# Side-chain swaps in a nanobody against a bacterial PaaD protein

The target was the putative bacterial 1,2-phenylacetyl-CoA epoxidase, subunit D.

Target sequence: MNQKHDESDQDPAASSKLTREDMLDVLRNVIDPDLQMNIVDLGLVYEVEHLDDGRVAVKMTLTTPHCPYGPALIAEVKAMLMMVRGVAGVQVDLVWDPPWGTDRLTEEGRLALGLDI

Starting nanobody (both chains numbered sequentially): QVQLVESGGGLVQPGGSLRLSCAASGFTFDDYAIAWFRQAPGKEREGVSWLIISTGKTTYVDSVKDRFTISRHNANNTVYLQMNMLKPEDTAIYYCAALDLDPENEGEFSELYWGQGTQVTVSS

Here is the predicted structure of the unmutated complex.
Amino acid sequence: MNQKHDESDQDPAASSKLTREDMLDVLRNVIDPDLQMNIVDLGLVYEVEHLDDGRVAVKMTLTTPHCPYGPALIAEVKAMLMMVRGVAGVQVDLVWDPPWGTDRLTEEGRLALGLDI
Amino acid sequence: QVQLVESGGGLVQPGGSLRLSCAASGFTFDDYAIAWFRQAPGKEREGVSWLIISTGKTTYVDSVKDRFTISRHNANNTVYLQMNMLKPEDTAIYYCAALDLDPENEGEFSELYWGQGTQVTVSS
């Protein structure tokens, strides 16, 4: 029986590793001010991984390369994840490959923006 | 070099109020987020609220939303947590923490700097 595999009732005092969905749920609180939508439903979060040493690594992008809100979004991502139990540090890398496009929106994102293909 | 000193804890009855203070020094204040965490006996430390100094943006965990307010004093590098409608479940050691958000440090792991904590006890 190992607490590192999903929800276990056996970890009252030790940090457990977050799932990708746990971290995405946290990041849904981060809103892109241009599109007024969370960055997960916009498809801006390319990778998020909780490492064995408690660090979280995020690869994300922006809707445009010169978005003036980029530093503030990165700050929010770091702050939101650092509040979660078991997170020992956060690194956020901006990446531009693949470039962002509207094909990366979730179904919820498409509905909220009124985009039907 | 980052130093955070919490104050304002104490004993209060359910429904009461306290204001915690976090005095910060040893860094450029505008490059940080300041957060409040709490740790109840036998539980893991959990985040309560944070404030990004440069933007003024705040957030709260759902359990304290509408009861707690994080704010800052402009000139003194002090962040407050106003806690209203306190419940026994809010009993914990409250810690101030700072997160380096300096944009020149992008691509590096950020860690929290911790204060020493202040006890809040909500009891009949």

All structures were computed, and effects on binding were predicted from a model's interface score rather than measured.

## Design 1

K57L, G107S and L112V changed the binder's salt bridge to target Glu76, its backbone hydrogen bond to Gln91 and a contact with Met82, respectively. The design was inferior by the score, so the starting nanobody remained the reference. Leu57 met target Glu76 without a charge to pair with it, Ser107 only grazed Gln91, and Val112 still reached Met82. Either lost polar bond may have mattered.

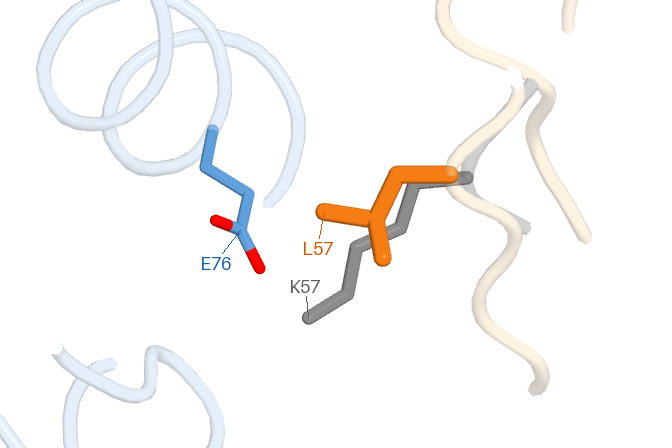
K57L beside target Glu76, with the old side chain gray, the new one orange and target residues blue. Throughout, dashed lines are the polar contacts of just the one model drawn; the description keeps to bonds found in a majority of the models.

## Design 2

L99Q replaced a CDR3 leucine lying against target Lys78, Ala79 and Met82. The predicted effect was negative, and the swap was dropped. Gln99 hydrogen-bonded to the backbone of target Lys78 but left Ala79, while binder Ser110 lost its bond to Lys78. This largely nonpolar helix surface probably suited leucine better than an amide.

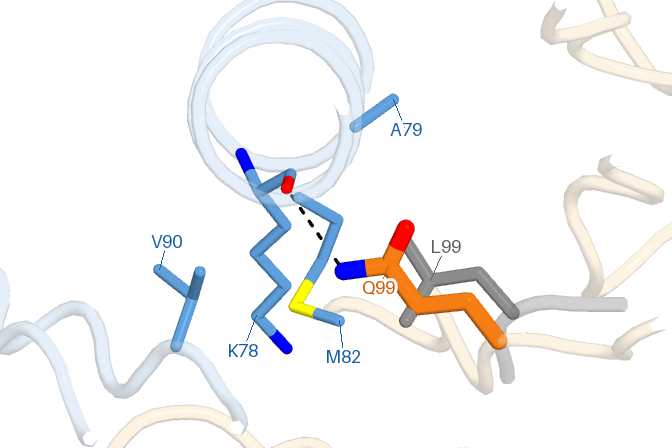
L99Q with target Lys78, Ala79, Met82 and Val90.

## Design 3

T55D, G107K and S110E came together. Binder Thr55 had skimmed target Ala72, Gly107 had bonded to Gln91, and Ser110 had hydrogen-bonded to Lys78 and the Val90 backbone. The score rated this design inferior to the reference. Glu110 formed a salt bridge with target Lys78, but Lys107 had no stable partner and Asp55 added little. The new charge pair apparently could not offset the losses.

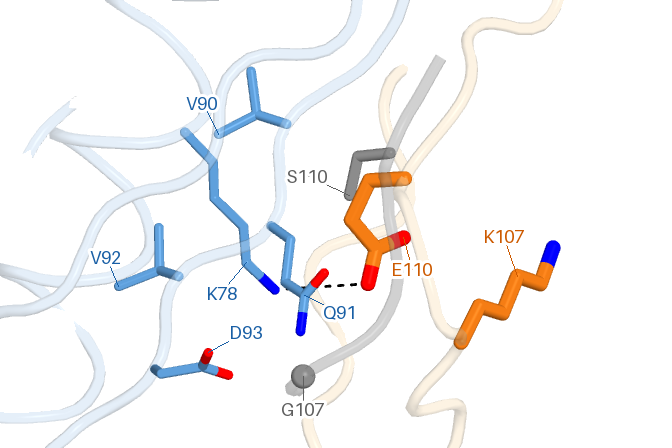
S110E and G107K with target Lys78, Val90, Gln91, Val92 and Asp93.

## Design 4

N105S, G107F and S110G altered a faint contact with target Lys78 and both CDR3 residues bonded to the target strand at Val90 and Gln91. The predicted effect was negative. Binder Ser105 stayed marginal, Phe107 rested on target Asp93, and Gly110 made no lasting contact. Losing both backbone links to the strand was the likeliest cause.

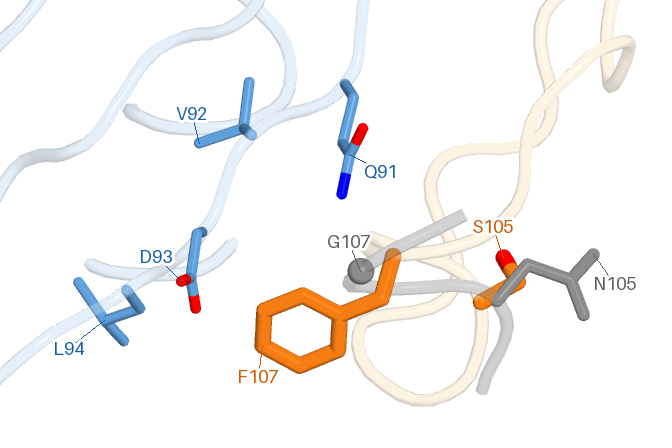
G107F and N105S with target Gln91, Val92, Asp93 and Leu94.

## Design 5

S110V alone replaced the serine bonded to target Lys78 and Val90. The design was superior by the score and became the reference. Val110 kept the backbone pairing with target Val90 and gave up the bond to Lys78. No new contact explained the gain, though valine's preference for an extended backbone may have steadied the pairing.

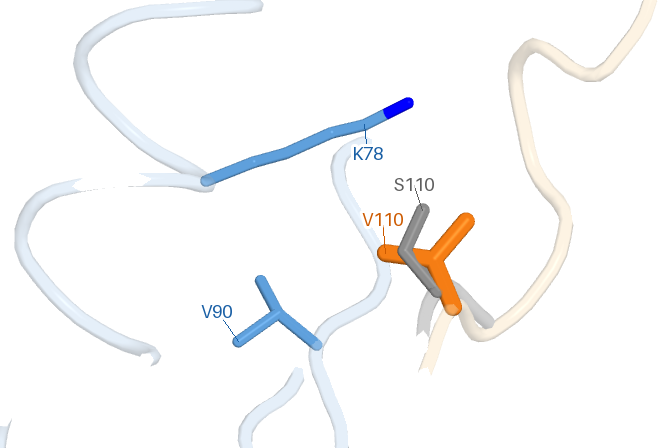
S110V with target Lys78 and Val90.

## Design 6

L101F and G107V changed a leucine resting on target Ala75 and Lys78, and the glycine whose backbone now bonded to both Gln91 and Val92. The predicted effect was strongly negative. Phe101 additionally reached target Ala79, but the nanobody shifted, and binder positions 107 and 110 lost their strand hydrogen bonds. Either larger side chain could have forced the move.

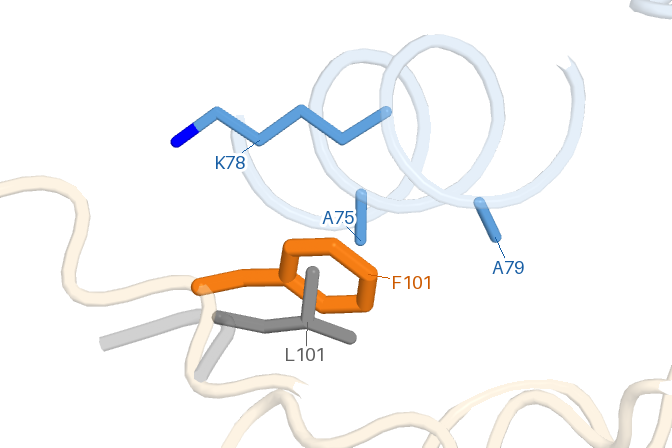
L101F with target Ala75, Lys78 and Ala79.

## Design 7

E106I and F109W replaced a glutamate against target Ile74 and a phenylalanine on Arg55, Val90 and Gln91. The score was essentially unchanged, and the reference stayed. Ile106 kept target Ile74 and added a backbone hydrogen bond to Lys78, while Trp109 extended to Val56 and Gly89. The contacts did not explain why this wider coverage brought no gain.

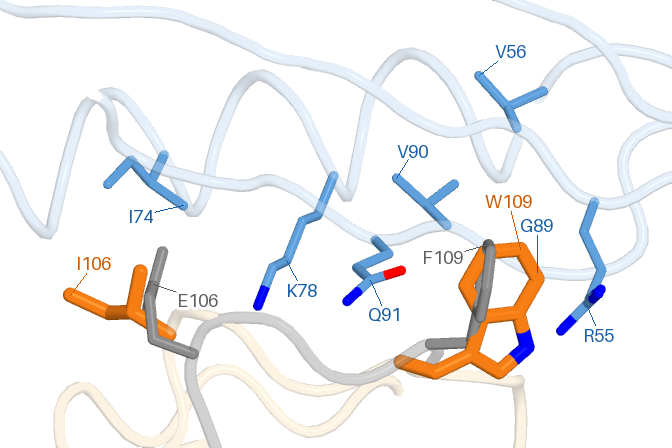
F109W and E106I with target Arg55, Val56, Ile74, Lys78, Gly89, Val90 and Gln91.

## Design 8

E106I and F109W were tried again, joined by L112F at the leucine touching target Met82. This combination was superior by the score, and all three swaps entered the reference. Phe112 stayed on target Met82, and Trp109 spread further, to Leu51 and Ala57. Only L112F distinguished this design from the previous one, so it tipped the balance in this background. Aromatic rings pack well against methionine, and this one may also have helped seat the loop.

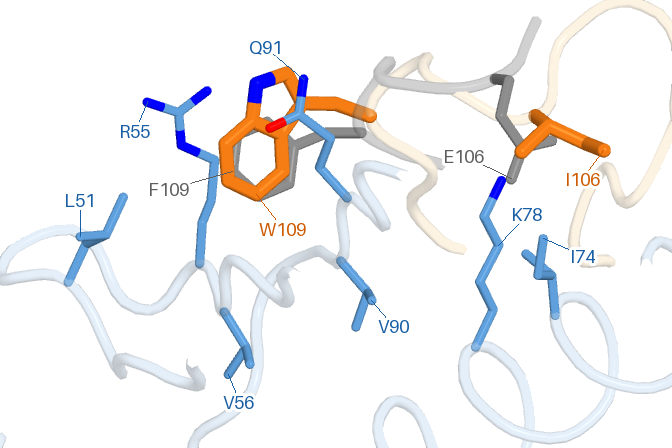
F109W and E106I with target Leu51, Arg55, Val56, Ile74, Lys78, Val90 and Gln91.

## Design 9

L99P and W109D replaced the leucine on target Lys78 and Met82 and the tryptophan lying across the target's strands. The result was far inferior by the score. The binding pose moved, Pro99 traded target Met82 for Ala75, and Asp109 scarcely reached Arg55. A small charged group probably could not replace the broad ring, and proline may also have distorted CDR3.

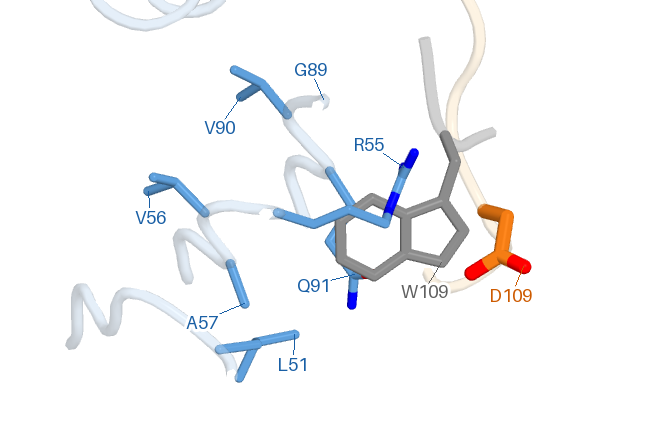
W109D with target Leu51, Arg55, Val56, Ala57, Gly89, Val90 and Gln91.

## Design 10

W50F and L101V both faced the target helix. Binder Trp50 had covered target Glu76, Ala79, Met80 and Met83 and bonded to the Ala79 backbone, while Leu101 had touched Ala75 and Lys78. The predicted effect was positive, and both swaps joined the reference. Phe50 kept only the nonpolar partners, Val101 kept both of leucine's, and binder Gly107 regained its backbone pairing with target Val92. Smaller side chains may have let the nanobody settle better, though neither swap was tested alone.

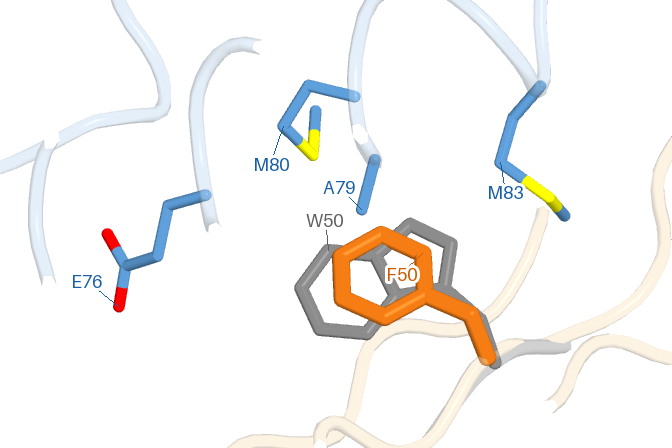
W50F with target Glu76, Ala79, Met80 and Met83.

## Design 11

F50W, N105S and I106E changed the ring on target Ala79, Met80 and Met83, the asparagine near Lys78 and the isoleucine on Ile74. By the score, the design was far inferior. Trp50 and Ser105 kept their predecessors' contacts, but Glu106 left target Ile74 for Leu94, bonding to its backbone and approaching Asp93. Repulsion between the two acids may have contributed.

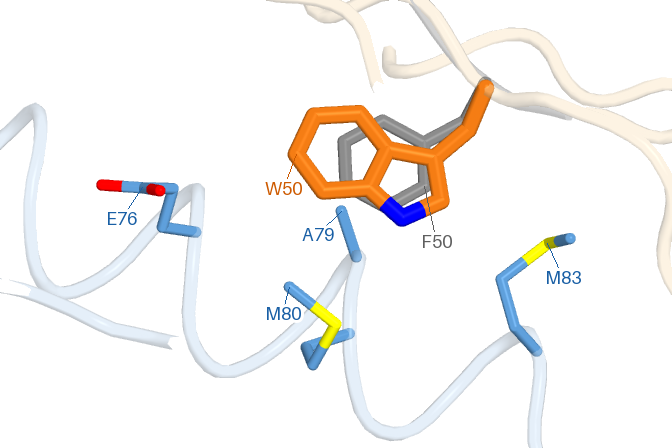
F50W with target Glu76, Ala79, Met80 and Met83.

## Design 12

F50W, K57R and W109G altered the ring on the target helix, the lysine against target Glu76 and the tryptophan on the strands. The predicted effect was strongly negative. Arg57 gained a salt bridge to target Glu76, but the nanobody changed position, Trp50 missed Met80, and Gly109 only brushed Val90 and Gln91. Stripping the ring from position 109 probably cost the most.

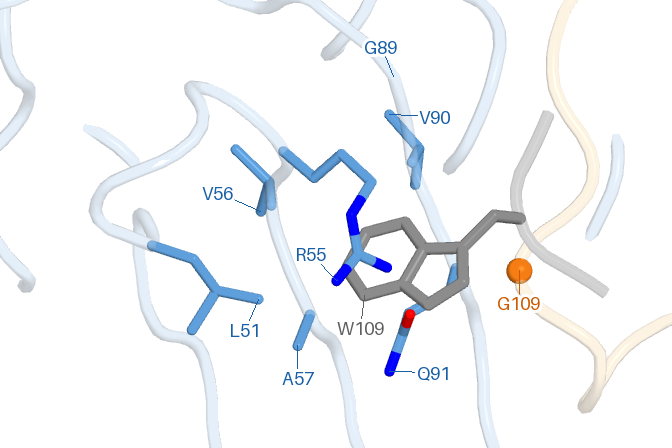
W109G with target Leu51, Arg55, Val56, Ala57, Gly89, Val90 and Gln91.

## Design 13

G107W and F112L replaced the glycine bonded to target Gln91 and Val92 and the ring on Met82. The score placed the pair far below the reference. Leu112 still touched target Met82, whereas Trp107 lay on Asp93 with neither backbone bond. A side chain here probably obstructed close approach to the strand, and undoing L112F may have added to the loss.

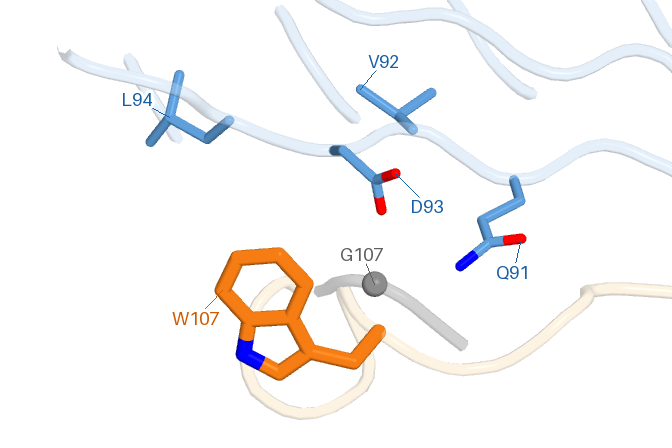
G107W with target Gln91, Val92, Asp93 and Leu94.

## Design 14

P103K, G107F and F112Y changed the proline on target Pro71, the strand-bonded glycine and the ring on Met82. The predicted effect was again strongly negative. Lys103 and Tyr112 kept those partners, while Phe107 exchanged its backbone bonds for contact with target Asp93. That recurring loss pointed toward position 107 without clearing the other swaps.

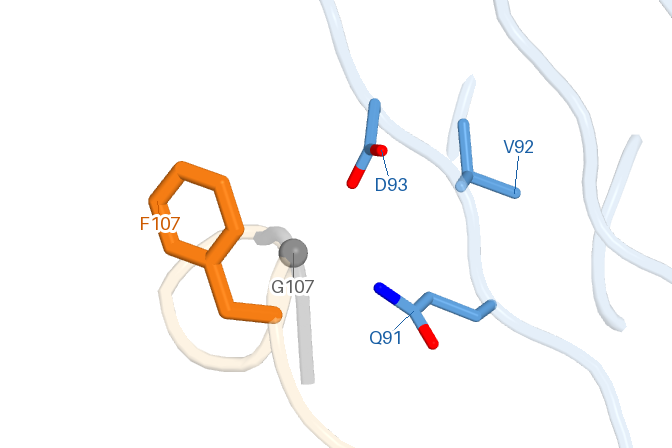
G107F with target Gln91, Val92 and Asp93.

## Design 15

I52L, P103Y and E111I replaced an isoleucine on target Ala75 and Glu76, the proline on Pro71 and a glutamate loosely near Met82, Ala88 and Gly89. The design proved far inferior by the score. Tyr103 added target Gly70, Ile74 and Leu94, but Leu52 lost Glu76 and Ile111 found no steady partner. Binder Glu44 also lost its salt bridge to target Arg85. These scattered changes identified no single cause.

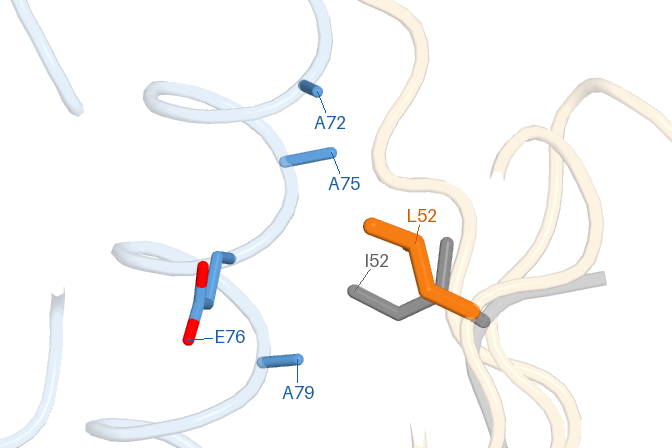
I52L with target Ala72, Ala75, Glu76 and Ala79.

## Design 16

F50W, P103D and W109F changed the residues on the target's Ala79, Met80 and Met83 patch, on Pro71 and across the strands. A large negative effect was predicted. Trp50 recovered target Glu76 and the bond to Ala79, and Asp103 stayed on Pro71, but Phe109 reached only Arg55 and Gly89. Reduced strand coverage plausibly hurt, although the other swaps could have shared the cost.

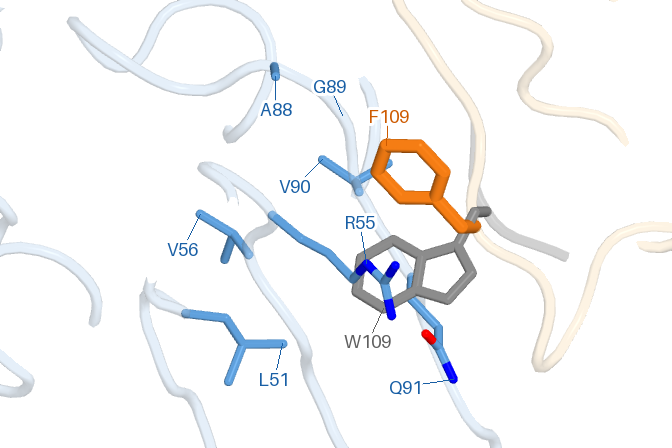
W109F with target Leu51, Arg55, Val56, Ala88, Gly89, Val90 and Gln91.

## Design 17

L99Q and G107E replaced the leucine on target Lys78, Ala79 and Met82 and the glycine bonded to Gln91 and Val92. The pair was far inferior by the score. Gln99 behaved as in design 2, Glu107 held no stable contact, and binder Trp109 withdrew from target Leu51, Val56 and Ala57. The loop's hold on both helix and strands appeared weakened.

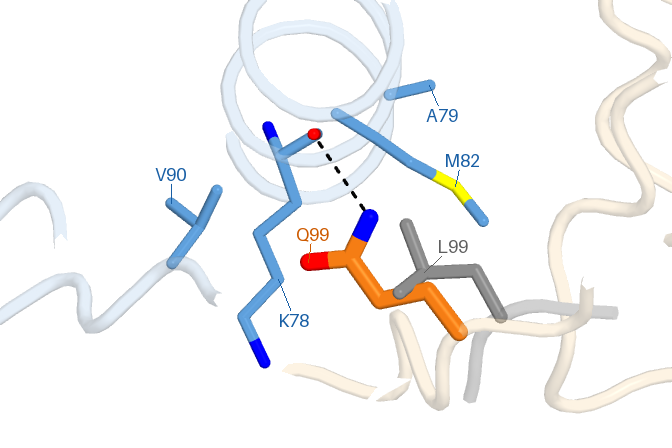
L99Q with target Lys78, Ala79, Met82 and Val90.

## Design 18

L99I and W109I put isoleucine in place of the leucine on the target helix and the tryptophan on its strands. The predicted effect was strongly negative. Ile99 retained only target Met82, and Ile109 only Arg55 and Gln91. Both were still hydrophobic, which suggested that shape and reach mattered too.

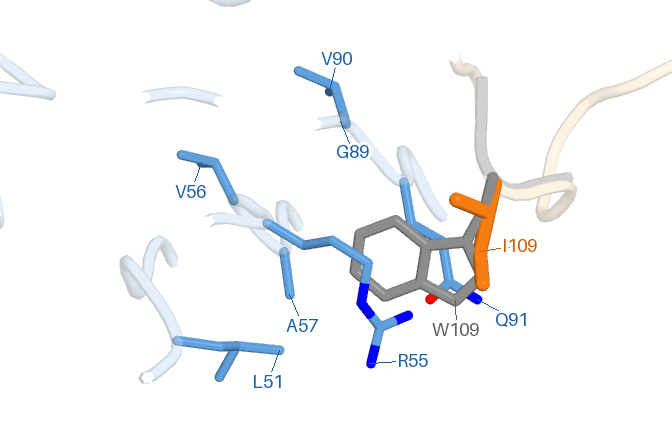
W109I with target Leu51, Arg55, Val56, Ala57, Gly89, Val90 and Gln91.

## The resulting nanobody and what the predictions favored

Design 10 was the best overall, far superior to the start by the score and with a confidently predicted interface. It carried W50F, L101V, E106I, F109W, S110V and L112F.

Final sequence: QVQLVESGGGLVQPGGSLRLSCAASGFTFDDYAIAWFRQAPGKEREGVSFLIISTGKTTYVDSVKDRFTISRHNANNTVYLQMNMLKPEDTAIYYCAALDVDPENIGEWVEFYWGQGTQVTVSS

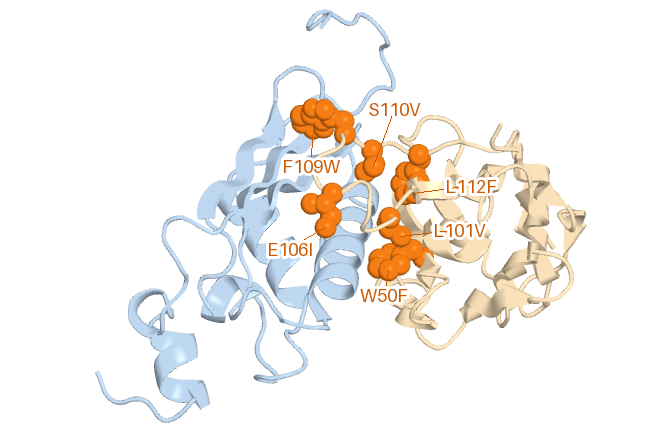
The whole final complex, with the target pale blue, the binder pale orange and side chains that differ from the start as orange spheres.

The predictions favored a binder that held two neighboring target surfaces. On the helix from Ile74 to Met83, they favored nonpolar side chains of fitting size: binder Phe50 on target Ala79, Met80 and Met83, Leu99 on Lys78, Ala79 and Met82, Val101 on Ala75 and Lys78, Ile106 on Ile74, and Phe112 on Met82. Binder Phe37 and Ile52 added packing, and Glu44 paired with target Arg85.

On the target strand from Val90 to Val92, they favored backbone hydrogen bonds from binder Gly107 and Val110, with the broad ring of Trp109 reaching across to target Leu51 and Arg55 through Ala57. Every design that replaced Gly107 or shrank Trp109 fared worse, though each carried other swaps too. The evidence for single swaps was clearest for valine over serine at 110 and leucine over glutamine at 99.

The predictions argued against adding a side chain at binder position 107, losing ring area at 109, or making 99 polar. New salt bridges and extra peripheral contacts did not rescue designs that gave up backbone pairing or close nonpolar packing.